An aspartate on a helix, with a lysine for a neighbour and greasy side chains close by, stood out in the site studied here. It belongs to a DUF2188 domain-containing protein from an unclassified Rhodanobacter, possibly one domain of a longer chain, and the binder was a nanobody. Every statement about binding was drawn from computed structures, and nothing was measured.

Target sequence: MSVVFTIKEESNGLWGVYRDCELLIKQLTAAAAIKDGRELARLIHGQSGEAVTVALETPYSSILLARYAKPAPMLKLVAA

Starting nanobody: QVKLQESGGGLVQPGESLTLSCAVSVRDAIILAAGWYRQAPGKQREMVASITLGGSTNYLDSVKGRFTVSRDNTKNTVKLQMNSLKPEDTAIYYCNADILSPATVGDYWGQGTQVTVSS

Predicted structure:
């Protein structure tokens, strides 16, 4: 299972952070929305272990800002 | 059930400091945006400080340089450090936050904590 967050401009230069189609955080500057979206993805991944992506959506492109994959079972057992 | 609880209020003399804390009752919740508001007797509630999930802050002009809002996202807490307290800071202080739980997003208020600054 994966979680997708999207950062999109709403209007008047203000931005929001979405989970799928649900607006979670609104009325942000672009910089604040990027920071909040990345932090939210980090926290959700840390709490649940779910794979998480966050992308910046523009009318012309989708820019991947972060991707957190589920840890493989053996990654934590790799010798130091 | 999601609840916010303030703590750290009290009676102090001018120039002293207090730290207010706001905690959310549910472990799986995430505090999105949060803020501190205050209401003195006979006055309207006013925003004192706010903080975004990513750490951006905003302050009421009269508290800039004296108050600092911060958050600990792993403990689900938001704090207000109040330095150089003045009698005009006397009020009930409320925590307000947008909270993401597994099922929904909601706006919540704490019940308030009294801060009294007297000569």

Residues are numbered sequentially along each chain, not by an antibody scheme, and all substitutions were in the nanobody. At the start, its CDR2 residues T52 and G54 hydrogen-bonded to that aspartate, D36, while L53 lay against the target's D36, E39 and L40. Framework N73 hydrogen-bonded to the target's E39. In CDR1, I30 covered the target's L40, L43, I44 and Q47. Beside the helix, the target's strand residues I25 and L24 met L32 of CDR1 and L100 of CDR3, respectively.

## Mutant 1

I30V+T52V+S56N was predicted to be strongly deleterious. The complex could not be modelled reliably, so the new contacts were unknown. Valine shortened the side chain covering the helix at 30 and removed the hydroxyl offered to the target's D36 at 52, both plausible costs.

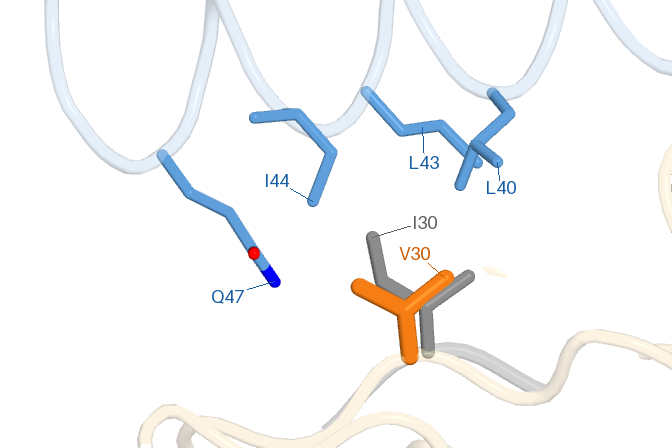
I30V is shown with the old side chain in gray, the new one in orange and the target's L40, L43, I44 and Q47 in blue. The close-ups each come from a single predicted structure, whose polar contacts are dashed; the discussion ignores those that don't recur across predictions.

## Mutant 2

L32F+G54N+L100E was far less likely to bind than the start, by the model. Again no dependable pose emerged. Glutamate replaced a leucine that had rested on the target's L24, and a charge may have suited that nonpolar surface poorly.

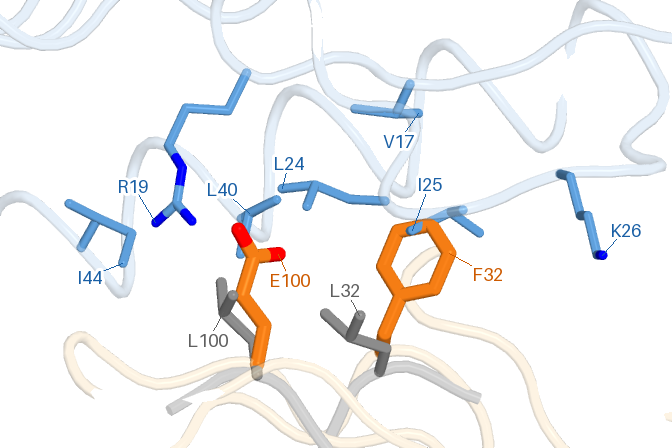
L32F+L100E is laid onto the earlier pose, near the target's R19, L24, I25 and L40.

## Mutant 3

A33T+N58R+A103D came out ahead in the prediction and became the best design so far. None of these positions had touched the target steadily before, and afterwards only T33 grazed it, at I25. The contacts did not explain the gain.

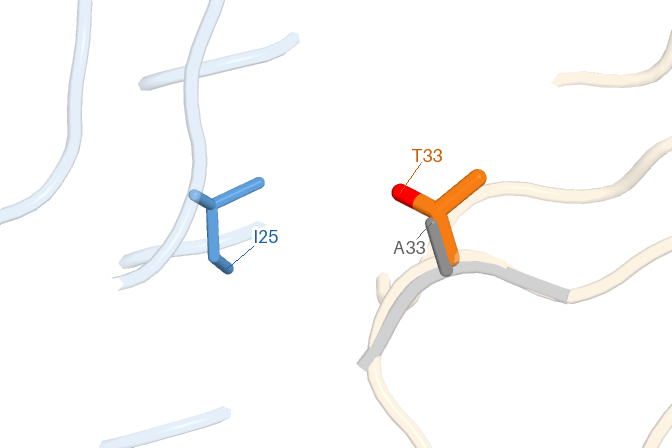
A33T is shown beside the target's I25.

## Mutant 4

I30F+T52S+L53F was expected to hurt, relative to mutant 3. F30 kept the isoleucine's partners, S52 hydrogen-bonded to the target's D36, and F53 extended its reach to the target's L43. However, the nanobody's N73 lost both E39 and L43, suggesting that the added rings displaced the framework from the helix.

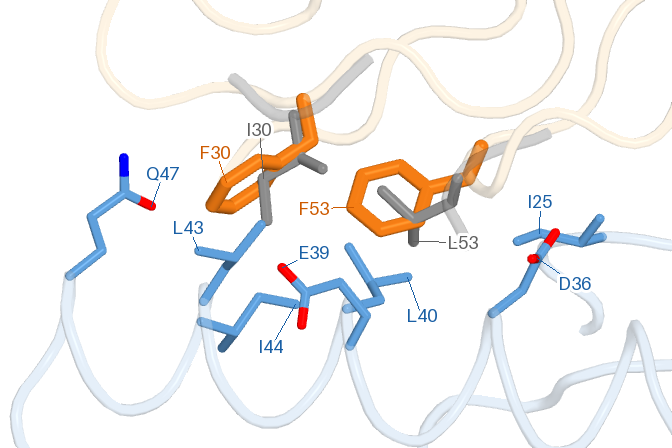
L53F+I30F is shown against the target's D36, E39, L40, L43, I44 and Q47.

## Mutant 5

With I30L+L32I+P102Y, predicted binding was much weaker. L30 retained only L43 of its helical partners on the target. I32 still met the target's I25, and Y102, like the proline, only brushed R19. Reduced cover of the helix may have contributed.

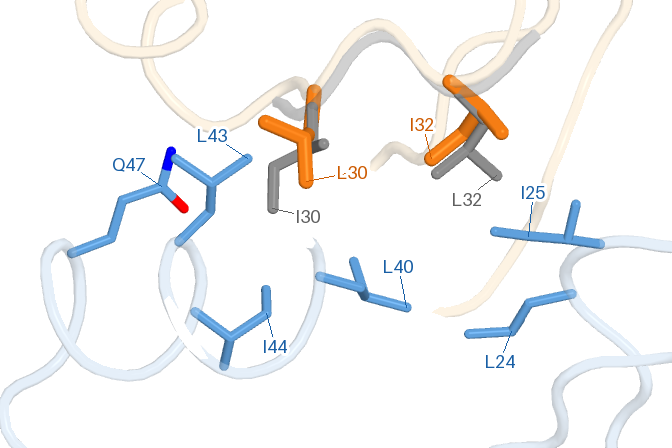
I30L+L32I is shown near the target's I25, L40, L43 and I44.

## Mutant 6

R27Q+D28Y+G54L fell far behind in the prediction. Y28 leaned on the target's Q47, and L54 lay across its K35, D36 and E39. But the glycine's backbone hydrogen bond to D36 vanished, as did the nanobody's N73 bond to E39, and the new packing apparently did not compensate.

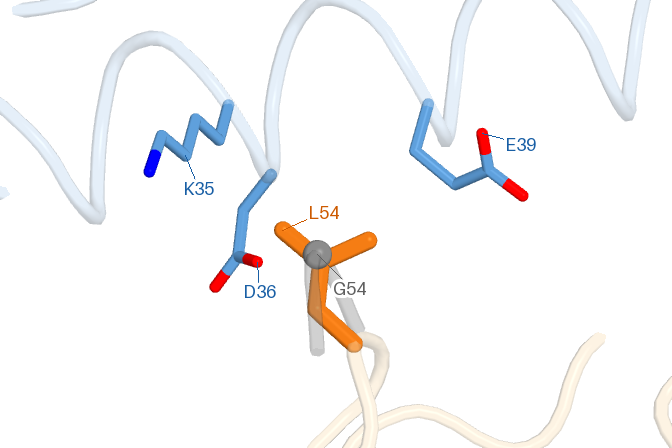
G54L is shown with the target's K35, D36 and E39.

## Mutant 7

G54F+T57I+D107E was predicted to be beneficial and replaced mutant 3 as the best design so far. F54 spread over the target's D36, E39 and L40, and its backbone now hydrogen-bonded to K35. The nanobody's S56 bonded to D36, although I30 lost much of its packing. E107, longer than the aspartate it replaced, formed a salt bridge with the target's K26, while I57 made no steady contact. The ring and the bridge were both credible sources of the gain.

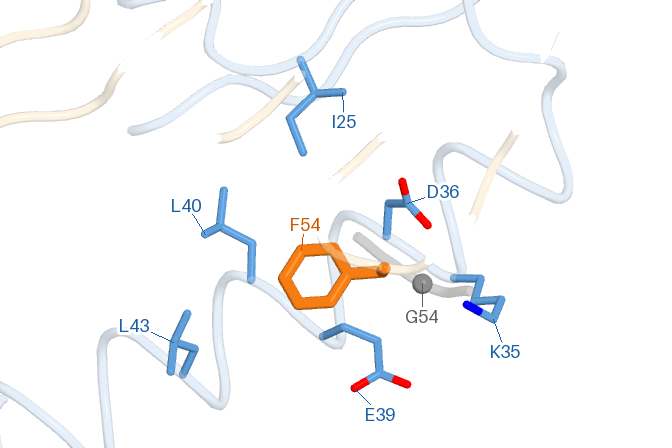
G54F is shown against the target's K35, D36, E39 and L40.

## Mutant 8

A34M+T104S was more likely to bind than mutant 7, by the model, and was carried forward. M34 made no steady contact, and S104 gave up the threonine's hydrogen bond to the target's E22. The benefit was probably indirect: the nanobody's D98 joined E107 in pairing with the target's K26, and I30 and L32 regained L43 and I25, respectively.

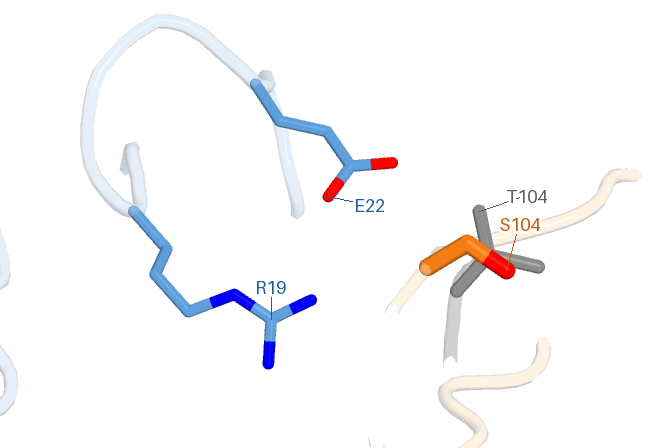
T104S is shown near the target's R19 and E22.

## Mutant 9

I30V+F54Y+D103N was expected to hurt greatly, compared with mutant 8. V30 still met the target's L43, and Y54 kept the phenylalanine's contacts while adding a hydrogen bond to the backbone of E39. Yet the salt bridges to the target's K26 disappeared, perhaps because CDR3 had shifted.

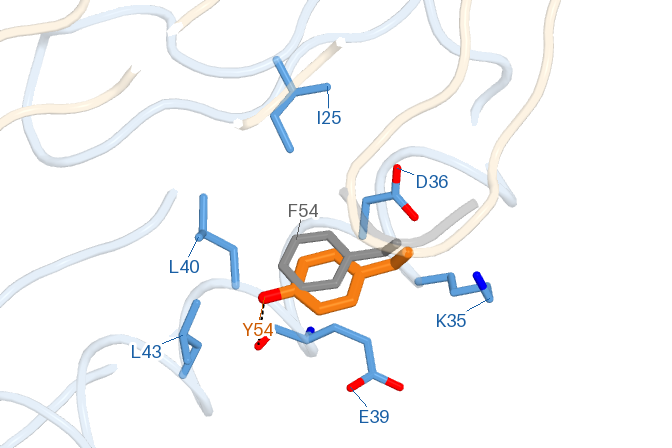
F54Y is shown against the target's K35, D36, E39 and L40.

## Mutant 10

Predicted binding was weaker for R58N+V105A. In mutant 8, R58 had lain against the target's Q27 and hydrogen-bonded to its backbone, and asparagine kept only the bond. V105 had packed against the target's E22 and L24, with a backbone hydrogen bond to E22, whereas alanine merely skimmed them. The nanobody's D98 also lost K26. Both smaller residues seemed to loosen the fit.

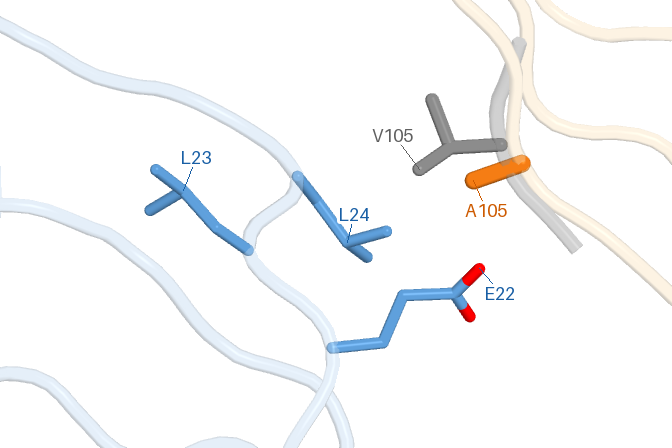
V105A is shown beside the target's E22, L23 and L24.

## Mutant 11

The model rated S56K+S101Y+S104K as strongly deleterious. K56 rested on the target's L28 instead of hydrogen-bonding to D36, and the nanobody's T52 and F54 lost their bonds to the helix too. Y101 gained a backbone hydrogen bond to the target's R19, while K104 stayed peripheral. Despite its favourable charge, lysine was probably too long to replace serine beside D36.

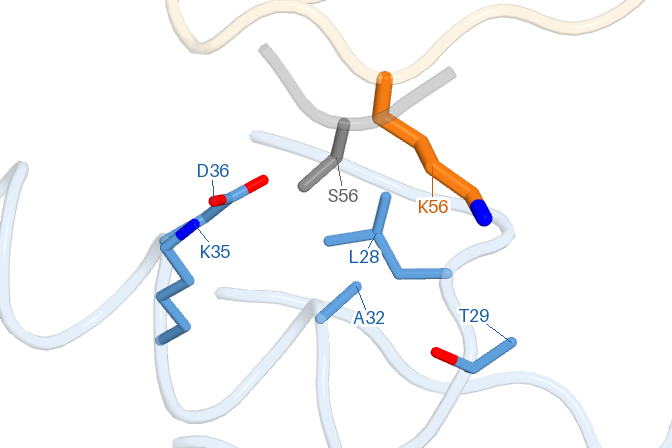
S56K is shown near the target's L28, K35 and D36.

## Mutant 12

D103E+S104Q was predicted to be neutral, and mutant 8 was retained. The old residues had only brushed the target's R19 and E22, and the new ones touched even less, as would be expected of tolerant positions at the rim.

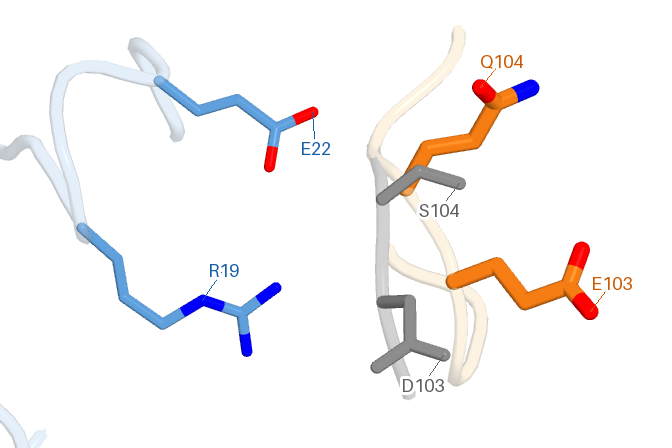
S104Q+D103E is shown near the target's R19 and E22.

## Mutant 13

F54N+R58Y+L100F came out well behind in the prediction. N54 stayed on the target's K35 and D36 but no longer covered E39 or L40, and Y58 left Q27. F100 reached beyond the target's L24 to F5, R19 and I44. That extra packing evidently did not offset the losses, which included the S56 bond to D36 and the bridges to K26.

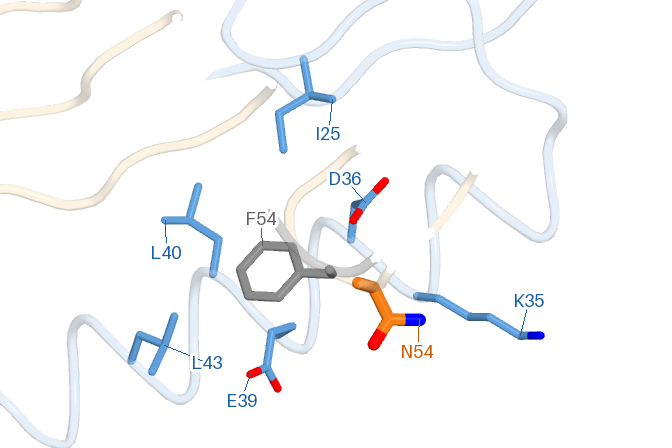
F54N is shown with the target's K35, D36, E39 and L40.

## Mutant 14

I30L+L100Y+D103E left predicted binding about the same, so mutant 8 stayed. L30 met the target's L43 as isoleucine had, and E103 made no steady contact. Y100 kept the target's L24, added I44 and R19, and hydrogen-bonded to the arginine. A larger residue could thus fit here with the K26 bridges intact, though without evident gain.

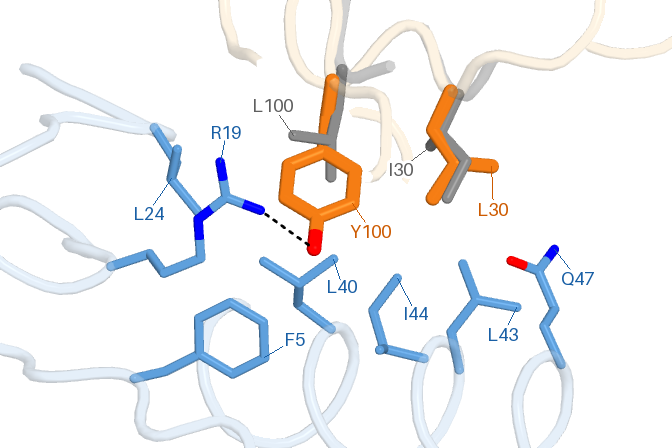
L100Y+I30L is shown with the target's R19, L24, L43 and I44.

## Mutant 15

T33V+L100T was much less likely to bind, by the model. V33 grazed the target's I25 just as threonine had. T100 hydrogen-bonded to the target's R19 but abandoned L24, and the K26 bridges broke. Threonine was probably too small and polar to hold CDR3 against the strand.

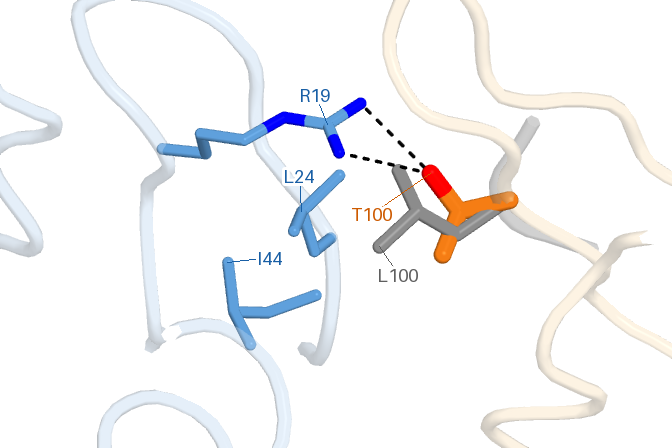
L100T is shown near the target's R19, L24 and I44.

## Mutant 16

For L32I+T52F+S104N, the predicted loss was large, and no trustworthy pose was found. L32 had nestled among the target's L24, I25 and L40, and T52 had hydrogen-bonded to D36. A branched isoleucine may have fitted poorly, and phenylalanine offered bulk without a hydroxyl.

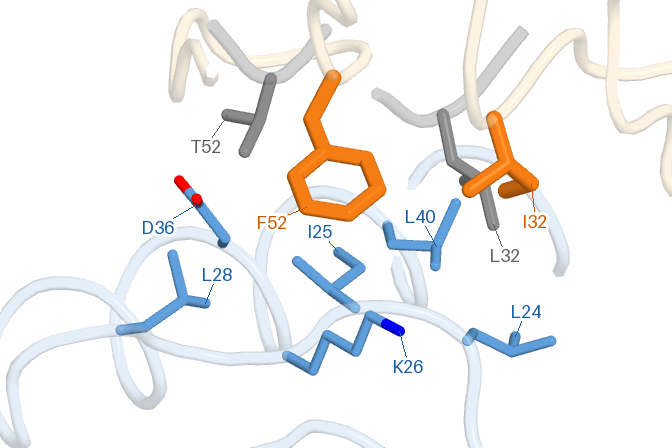
L32I+T52F is shown with the target's L24, I25, D36 and L40.

## Mutant 17

L53I+R58N+V105A was expected to hurt. Position 53 lost its faint contact with the target's L43, N58 only skimmed Q27, and A105 touched E22 without the backbone bond or the packing on L24. The nanobody's D98 again lost K26. The resemblance to mutant 10 pointed to the shared substitutions without separating them.

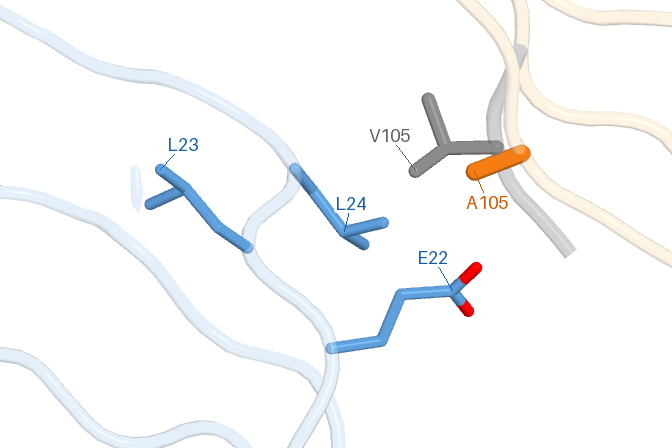
V105A is shown next to the target's E22, L23 and L24.

## Mutant 18

D98W+L100F was predicted to be strongly deleterious. W98 lay against the target's K26 but could not form a salt bridge. F100 added the target's R19 and I44 to L24, while the nanobody's I30 lost L43. Since a ring at 100 had been tolerated in mutant 14, the missing charge was the likelier cause.

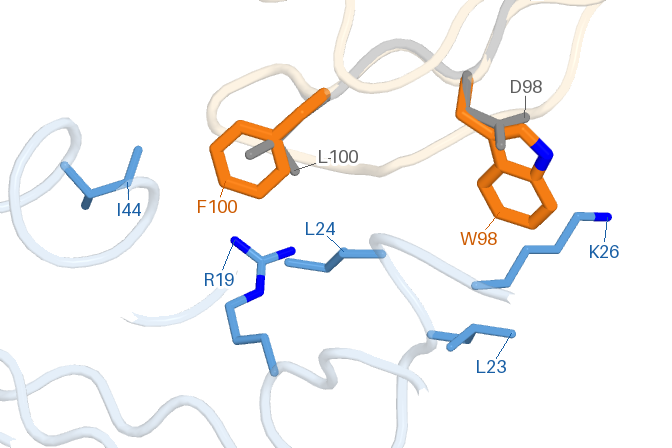
L100F+D98W is shown with the target's R19, L24, K26 and I44.

## The design and its target

The best design overall was mutant 8, which carried A33T+A34M+G54F+T57I+N58R+A103D+T104S+D107E. It came out far ahead of the start in the prediction, with a confidently modelled interface.

Final nanobody: QVKLQESGGGLVQPGESLTLSCAVSVRDAIILTMGWYRQAPGKQREMVASITLFGSIRYLDSVKGRFTVSRDNTKNTVKLQMNSLKPEDTAIYYCNADILSPDSVGEYWGQGTQVTVSS

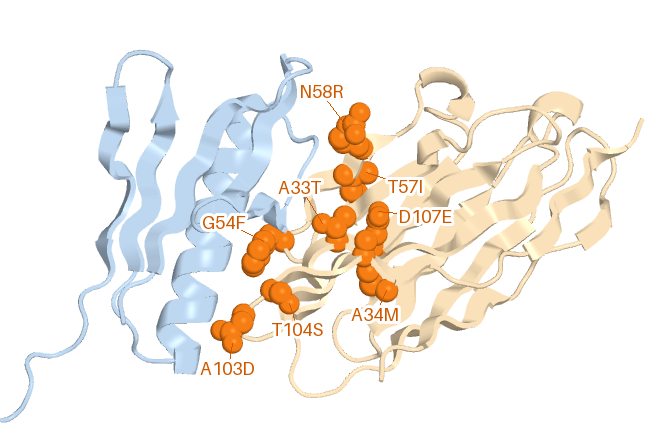
The whole final complex is shown with the target in pale blue, the nanobody in pale orange and the side chains that differ from the start as orange spheres.

No substitution was tested alone, so the preferences below were inferred. On the helix, the predictions favoured small hydroxyl residues at nanobody positions 52 and 56 for the target's D36, phenylalanine at 54 over D36, E39 and L40, and an aliphatic residue at 30 against L43. Along the strand and adjoining loop, they favoured leucine at 32 among the target's L24, I25 and L40, leucine or tyrosine at 100 on L24, valine at 105 against E22 and L24, and arginine at 58 on Q27. Acidic residues at 98 and 107 complemented the target's K26, and most mutants that later fell behind had lost salt bridges there.

The predictions disfavoured bulky replacements at 52 or 56, small or charged polar residues at 100, and shortening 58 and 105 together. Above all, they disfavoured extra packing that came at the cost of the polar anchors on the target's D36 and K26.